Target: transcription elongation factor GreA, from the Parcubacteria group.

Target sequence: MGNQYFSKEGLEKLKEELQHRTDVLRPEIAQRIKEAKEQGDLTENAEFDAAKEAQSMNEGRIEGIRKILESAVIIKEGGAKHNIVGIGCTVEVESSGKRKKFVIVGVTESDPSKGLISNESPIGKALLGRKKGDVIKVSTPKGEMEYKIIDIK

Starting minibinder sequence: SNMTEEEEEREILRIILEIMLELIVDKTKKVKSPRKRRKYMREARRIKRAFKRDPSEPLVEVAQALLREVRAQ

Modelled complex:
Amino acid sequence: MGNQYFSKEGLEKLKEELQHRTDVLRPEIAQRIKEAKEQGDLTENAEFDAAKEAQSMNEGRIEGIRKILESAVIIKEGGAKHNIVGIGCTVEVESSGKRKKFVIVGVTESDPSKGLISNESPIGKALLGRKKGDVIKVSTPKGEMEYKIIDIK
Amino acid sequence: SNMTEEEEEREILRIILEIMLELIVDKTKKVKSPRKRRKYMREARRIKRAFKRDPSEPLVEVAQALLREVRAQ
């Protein structure tokens, strides 16, 4: 469940898949559902059931792509270095005038009492993909908290 | 030095931003609050205009943050 890393080729394939699923499959499946309903008896309608299952799978994959991009870490082939928060990073933040350090880890390695926060936690999700100087907002039971990223190691 | 390296970098960022903006718009359609829908669409348009001028990693990070916020709705 860690960060997702992409090459240019992988991103192009993902873009093409998303466009196909939204522009071609989604309308096509909707039409299949409509035509199955128009044929009558829905209690014995295998095409209606198959079309509904296809719809669920297609929408599920679109949501899966969205989740992947929420945590994407960009990999560049050549060029300048990038200081982006990722798994394994130590991030120093400032909140309410006080500095804190977090280490971003996978879920199985998390230990909040030691500053090891999961990449799937609210603050971990908000920090992933950020750079030095960014200000983030994290929803907590106490309300919204603002963190400014001071340093990434 | 090779100018194609910088051009490839920009193309990667452009592809990512295009995908993220498409997903943001798609998910925003399902947000119940009209006020929040207008907010998210306004922010998405701002990002889109900014990346047409200069695709960059900070814009990708802004788009990622917006995508997470819309998902939480």

All structures and effects on binding described here are computed estimates, plausible but never measured.

## Step 1: D26W

D26W probably impaired binding, according to the prediction. In the binder's first helix, D26 had formed a salt bridge with target R26, which a bulky, uncharged tryptophan cannot do. The variant could not be placed reliably on the target, and the starting design stayed.

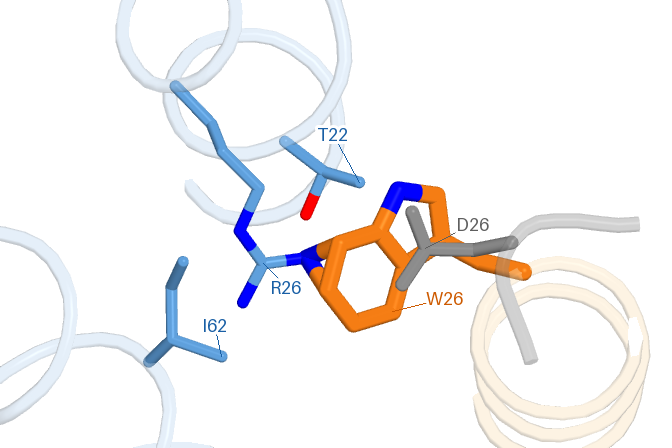
D26W, with the old side chain in gray, the new one in orange and target T22, R26 and I62 in blue. Throughout, dashed lines are the polar contacts of just the one model drawn; a bond that most other predictions lack is treated as absent in the text.

## Step 2: D26H and L67I

Within the binder, D26H and L67I together decreased predicted affinity and were set aside. Histidine removed the negative charge facing target R26, while isoleucine reshaped a third-helix side chain that had rested against target R66 and E70. The binding arrangement became uncertain, and either replacement could have been responsible.

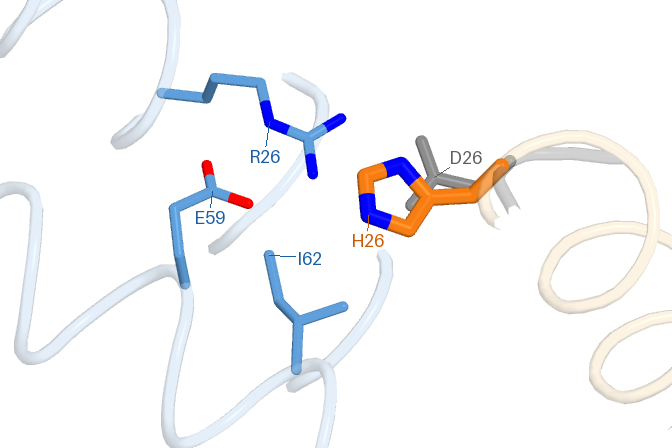
D26H laid onto the earlier pose, beside target R26, E59 and I62.

## Step 3: L23H and Q64Y

The complex bearing L23H and Q64Y was predicted to be looser than with the best design so far. Binder L23 had nestled against target L18, I65 and R66, and binder Q64 had hydrogen-bonded to the backbone of target L69 and A72. The pair may have disturbed both sites, but it yielded no dependable structure and was dropped.

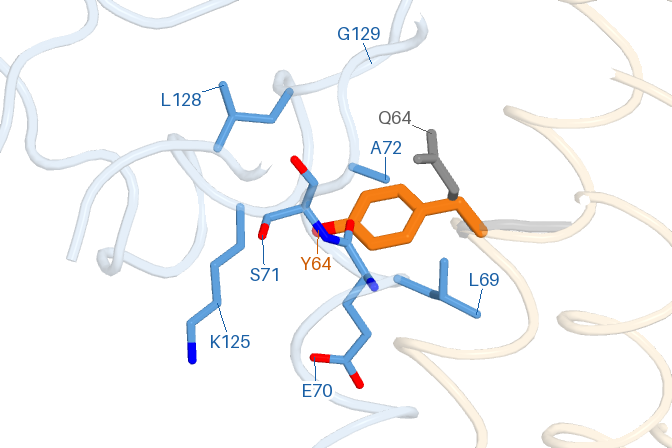
Q64Y laid onto the earlier pose, near target L69, E70, S71 and A72.

## Step 4: V60W

V60W seemed to leave predicted affinity intact and was not adopted. Binder V60, in the third helix, had no consistent target contact to lose. The variant's placement was uncertain, so the role of the larger ring remained unclear.

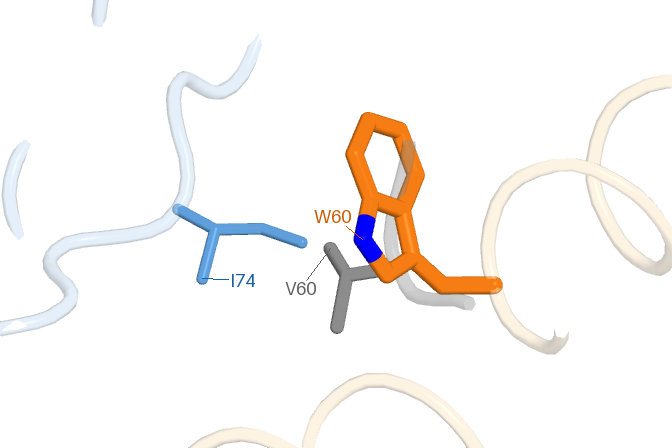
V60W with target I74.

## Step 5: E11L

E11L amounted to a downgrade in predicted binding and was discarded. Binder E11, in the first helix, had lain against target K8. An acidic side chain may suit that lysine better than leucine does, though no reliable pose emerged to support this.

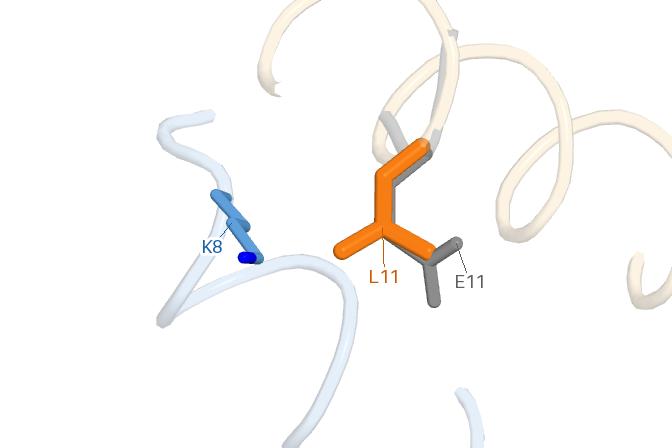
E11L laid onto the earlier pose, beside target K8.

## Step 6: I15K

The I15K variant was one to drop, with weaker predicted binding. Binder I15 had packed against target L11 and E12 from the first helix. Lysine might have paired with the glutamate, but the model found no convincing arrangement, perhaps because a charge sits poorly beside the leucine.

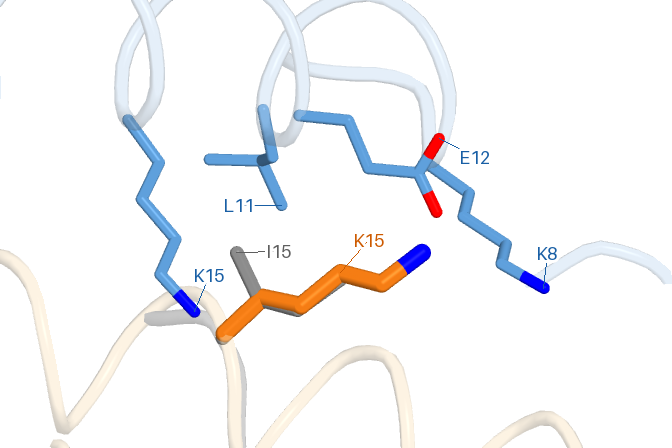
I15K laid onto the earlier pose, with target K8, L11, E12 and K15.

## Step 7: E22L

E22L probably improved binding, by a large predicted margin, and gave the best design so far. Binder E22 had only grazed target L18 and Q19, whereas leucine settled against both. A nonpolar side chain at this first-helix position plausibly covered target L18 without the cost of burying a charge. Elsewhere, binder K27 moved away from the similarly charged target R66, and binder L67 lost contact with target R66 and E70.

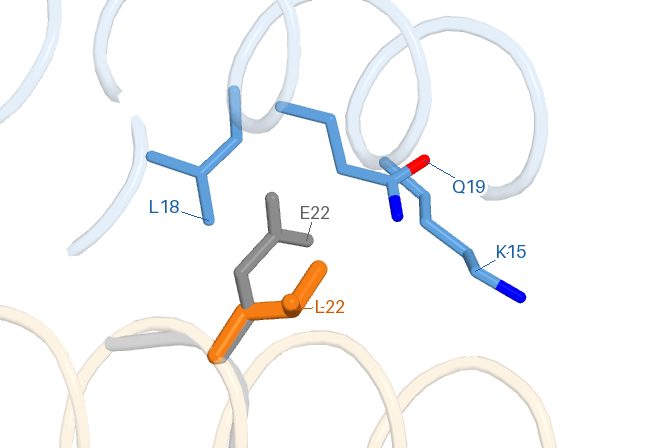
E22L with target K15, L18 and Q19, the old binder laid onto the new pose.

## Step 8: R68Y

Within the binder, now carrying L22, R68Y did not appreciably alter predicted affinity and was left out. The third-helix arginine had only brushed target E70, and tyrosine found no lasting partner, so little appeared to be at stake.

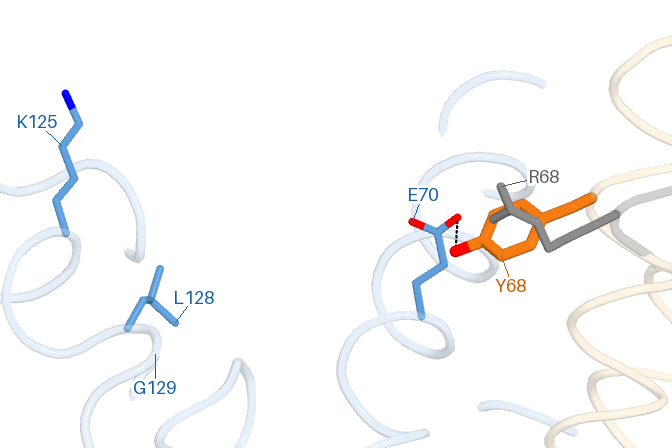
R68Y with target E70, K125, L128 and G129.

## Step 9: E18H

The modelled complex bearing E18H was likely looser than with the best design so far. Histidine still leaned on target K15 from the first helix, but the glutamate's salt bridge to that lysine disappeared and the binder shifted. The charge pair apparently offered something that packing alone did not, and binder E18 stayed.

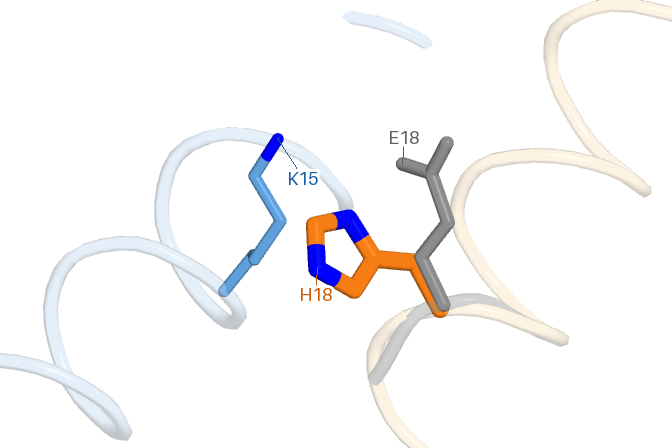
E18H with target K15, the old binder laid onto the new pose.

## Step 10: I15K and D26E

I15K with D26E seemed to diminish predicted affinity sharply, and neither was kept. Binder I15 had contacted target K8, L11 and E12, and binder D26 had paired with target R26; the variant had no trustworthy pose. Lysine had already fared poorly alone, but the longer acid at position 26 may also have contributed.

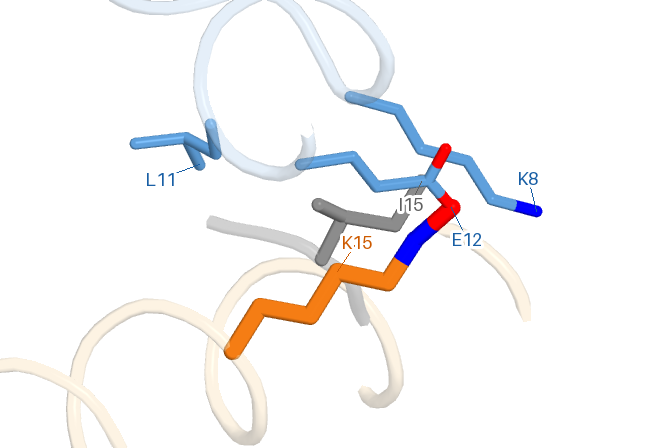
I15K with target K8, L11 and E12.

## Step 11: L22A

L22A counted as a downgrade in computed binding, so leucine stayed. Alanine hardly reached target L18 and lost target Q19, and the binder shifted. This suggested that position 22 needed enough nonpolar bulk to span the gap.

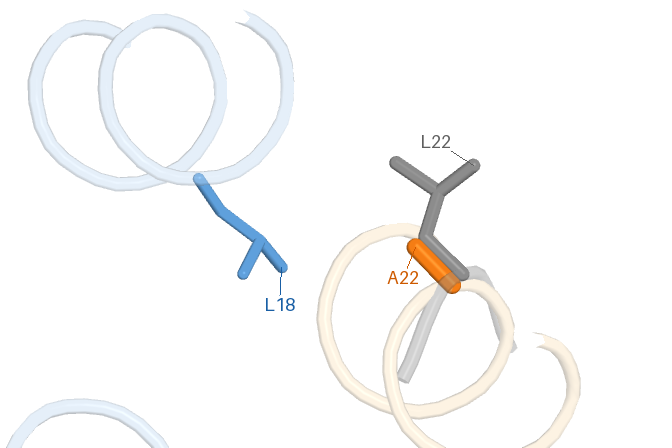
L22A with target L18, the old binder laid onto the new pose.

## Step 12: I19M and Q64S

The variant with I19M and Q64S brought no predicted gain or loss and was not retained. At binder position 19, methionine kept target K15 and L69 while trading target L11 for L14 and L18. Serine gave up the glutamine's contact with target V73. The two effects may have been small or may have cancelled.

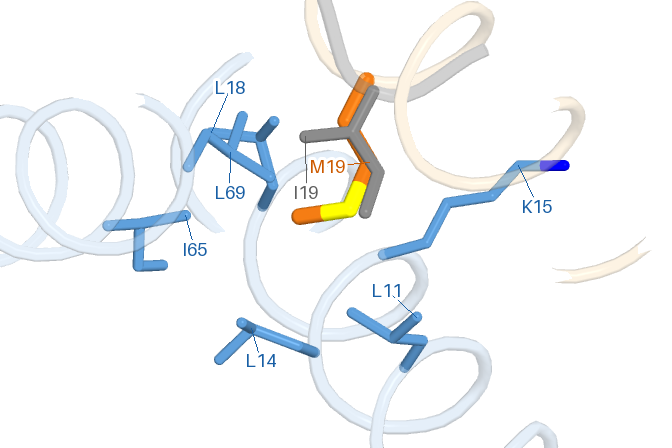
I19M among target L11, L14, K15, L18, I65 and L69.

## Step 13: E11D and E18K

E11D with E18K probably impaired binding, with a large predicted loss, and both were rejected. Binder D11 gained a salt bridge to target K8, but binder K18 replaced the bridge to target K15 with a close approach of two positive charges. That repulsion was the likelier cause, in line with E18H, although neither replacement was tried alone.

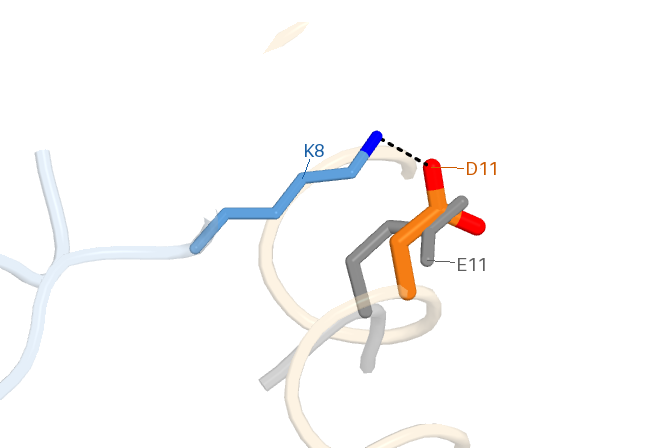
E11D with target K8.

## Step 14: I15M and D26H

Within the binder, I15M and D26H greatly decreased expected affinity and were dropped. A flexible methionine replaced the isoleucine against target K8, L11 and E12, and histidine again removed the acid facing target R26. No reliable arrangement emerged, and their separate effects remained unknown.

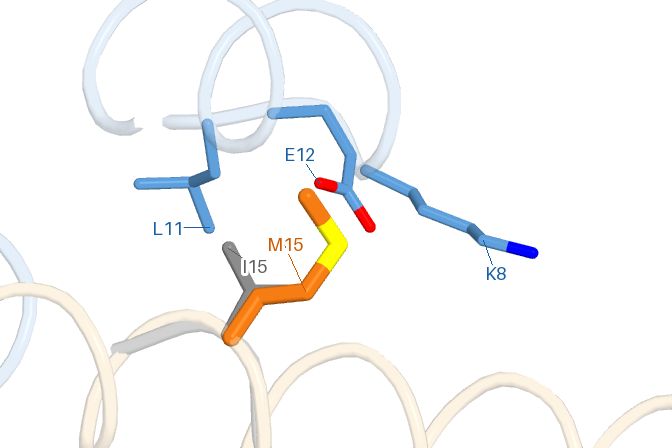
I15M laid onto the earlier pose, with target K8, L11 and E12.

## Step 15: I19V and L23F

The complex bearing I19V and L23F was computed to be looser, so the best design so far stood. The shorter valine lost target L11, while phenylalanine added target I62 and I65 to the existing contacts with L18 and R66. The binder shifted, suggesting that the redistributed bulk fitted less well despite the ring's wider reach.

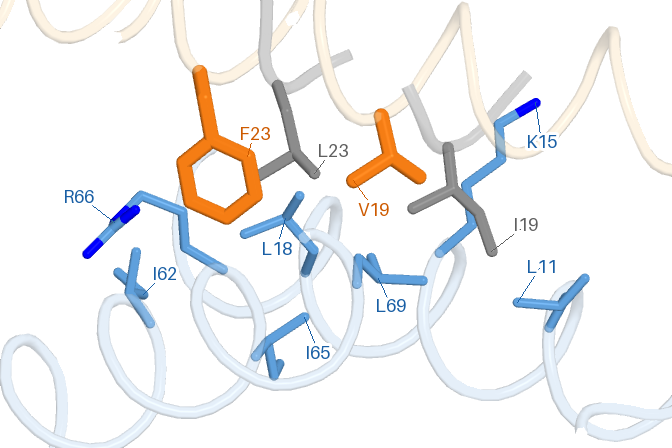
L23F and I19V with target L11, K15, L18, I62, I65, R66 and L69.

## Step 16: I12V and R68A

I12V with R68A seemed to leave modelled affinity intact, and neither was carried forward. Binder position 12, in the first helix, exchanged packing against target K8 for target L11, and alanine gave up a marginal contact with target E70. As with R68Y, the arginine appeared dispensable.

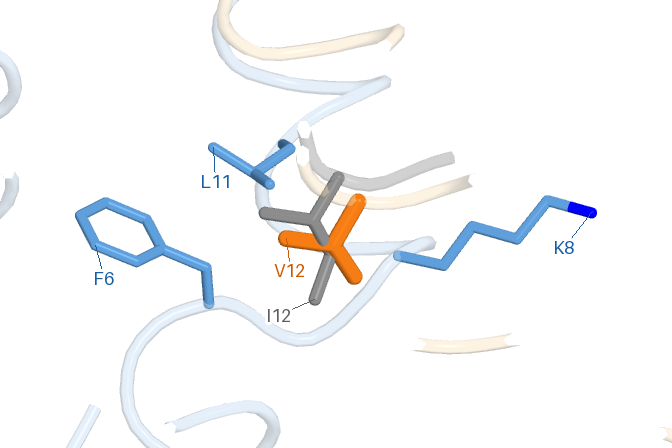
I12V with target F6, K8 and L11.

## Step 17: L22Y

L22Y was a downgrade in predicted binding, and leucine remained. Tyrosine kept target L18 and Q19, reached target T22 and formed hydrogen bonds to T22 and D23. However, the pose moved and binder I19 lost target L11, so accommodating the ring may have cost more than the new bonds returned.

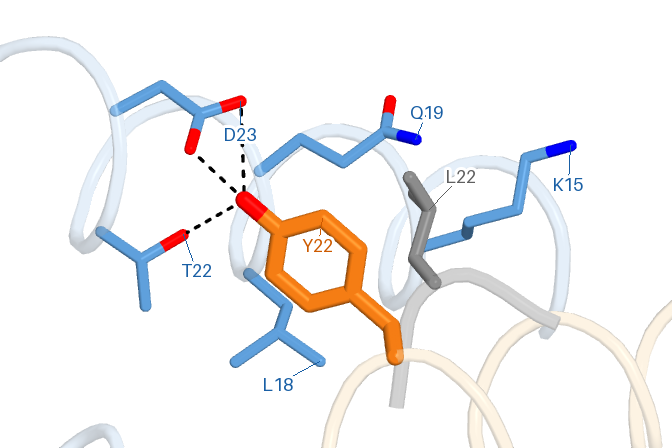
L22Y with target K15, L18, Q19, T22 and D23.

## Step 18: L13F

The L13F variant was a keeper, predicted to bind better, and became the best design so far. Binder L13 had only skimmed target K76, whereas phenylalanine reached from the first helix to lie against I74 in a target loop. The pose shifted, and binder M20, V60 and Q64 lost target V73. Covering the nonpolar isoleucine with a ring plausibly outweighed those losses.

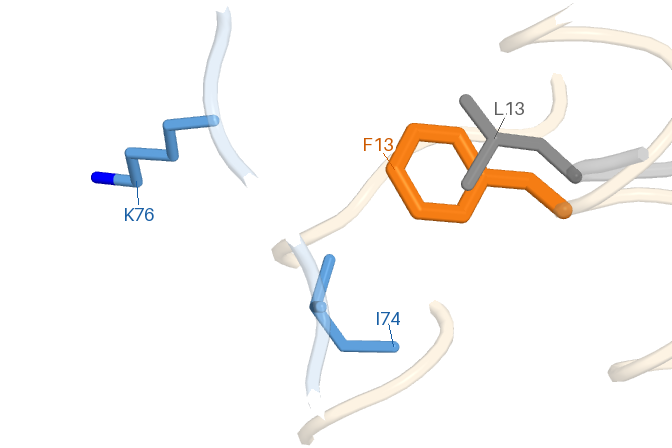
L13F with target I74 and K76.

## Step 19: I15L and M20L

I15L with M20L probably improved binding, as modelled, and both were kept. Binder L15 retained target L11 and E12 and also reached K8, while binder L20 lay against target L69 just as methionine had. Leucine may have fitted either first-helix site better, but the gain could be assigned only to the pair.

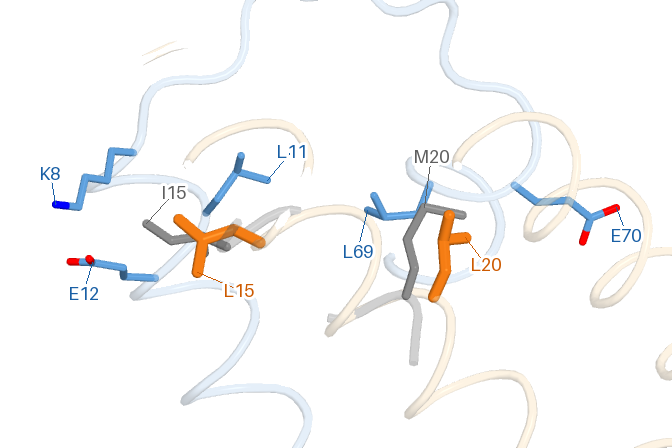
I15L and M20L with target K8, L11, E12, L69 and E70.

## The final design

The best design overall carried L13F, I15L, M20L and E22L, and its predicted binding was far better than that of the starting design.

Final sequence: SNMTEEEEEREIFRLILEILLLLIVDKTKKVKSPRKRRKYMREARRIKRAFKRDPSEPLVEVAQALLREVRAQ

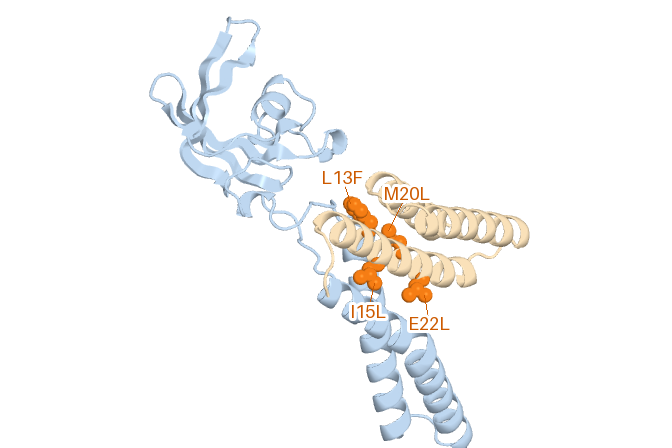
The whole final complex, with the target in pale blue, the binder in pale orange and side chains that differ from the start as orange spheres.

## What this target wants from a binder

The predictions favored a nonpolar face along the binder's first helix, where I12, L15, I16, I19, L20 and L23 covered a target surface built around L11, L18 and L69. The largest gain came from leucine at binder position 22, against target L18 and Q19, where glutamate, alanine and tyrosine all did worse. Phenylalanine at position 13 added packing against target I74.

Beside that face, the predictions favored acids opposite the target's basic residues: binder E18 with target K15 and, with less structural support, binder D26 with target R26 and binder E11 near target K8. In the third helix, Q64 hydrogen-bonded to the target backbone, L67 packed against target R66 and E70, and R71 formed a salt bridge with E70. Replacements at binder positions 60 and 68 made little predicted difference.

The changes to avoid were removing or reversing those acidic charges, and placing lysine at position 15 or glutamate at 22. Rings at position 23 also fared poorly, though only in paired replacements. Extra contacts did not by themselves mean better predicted binding.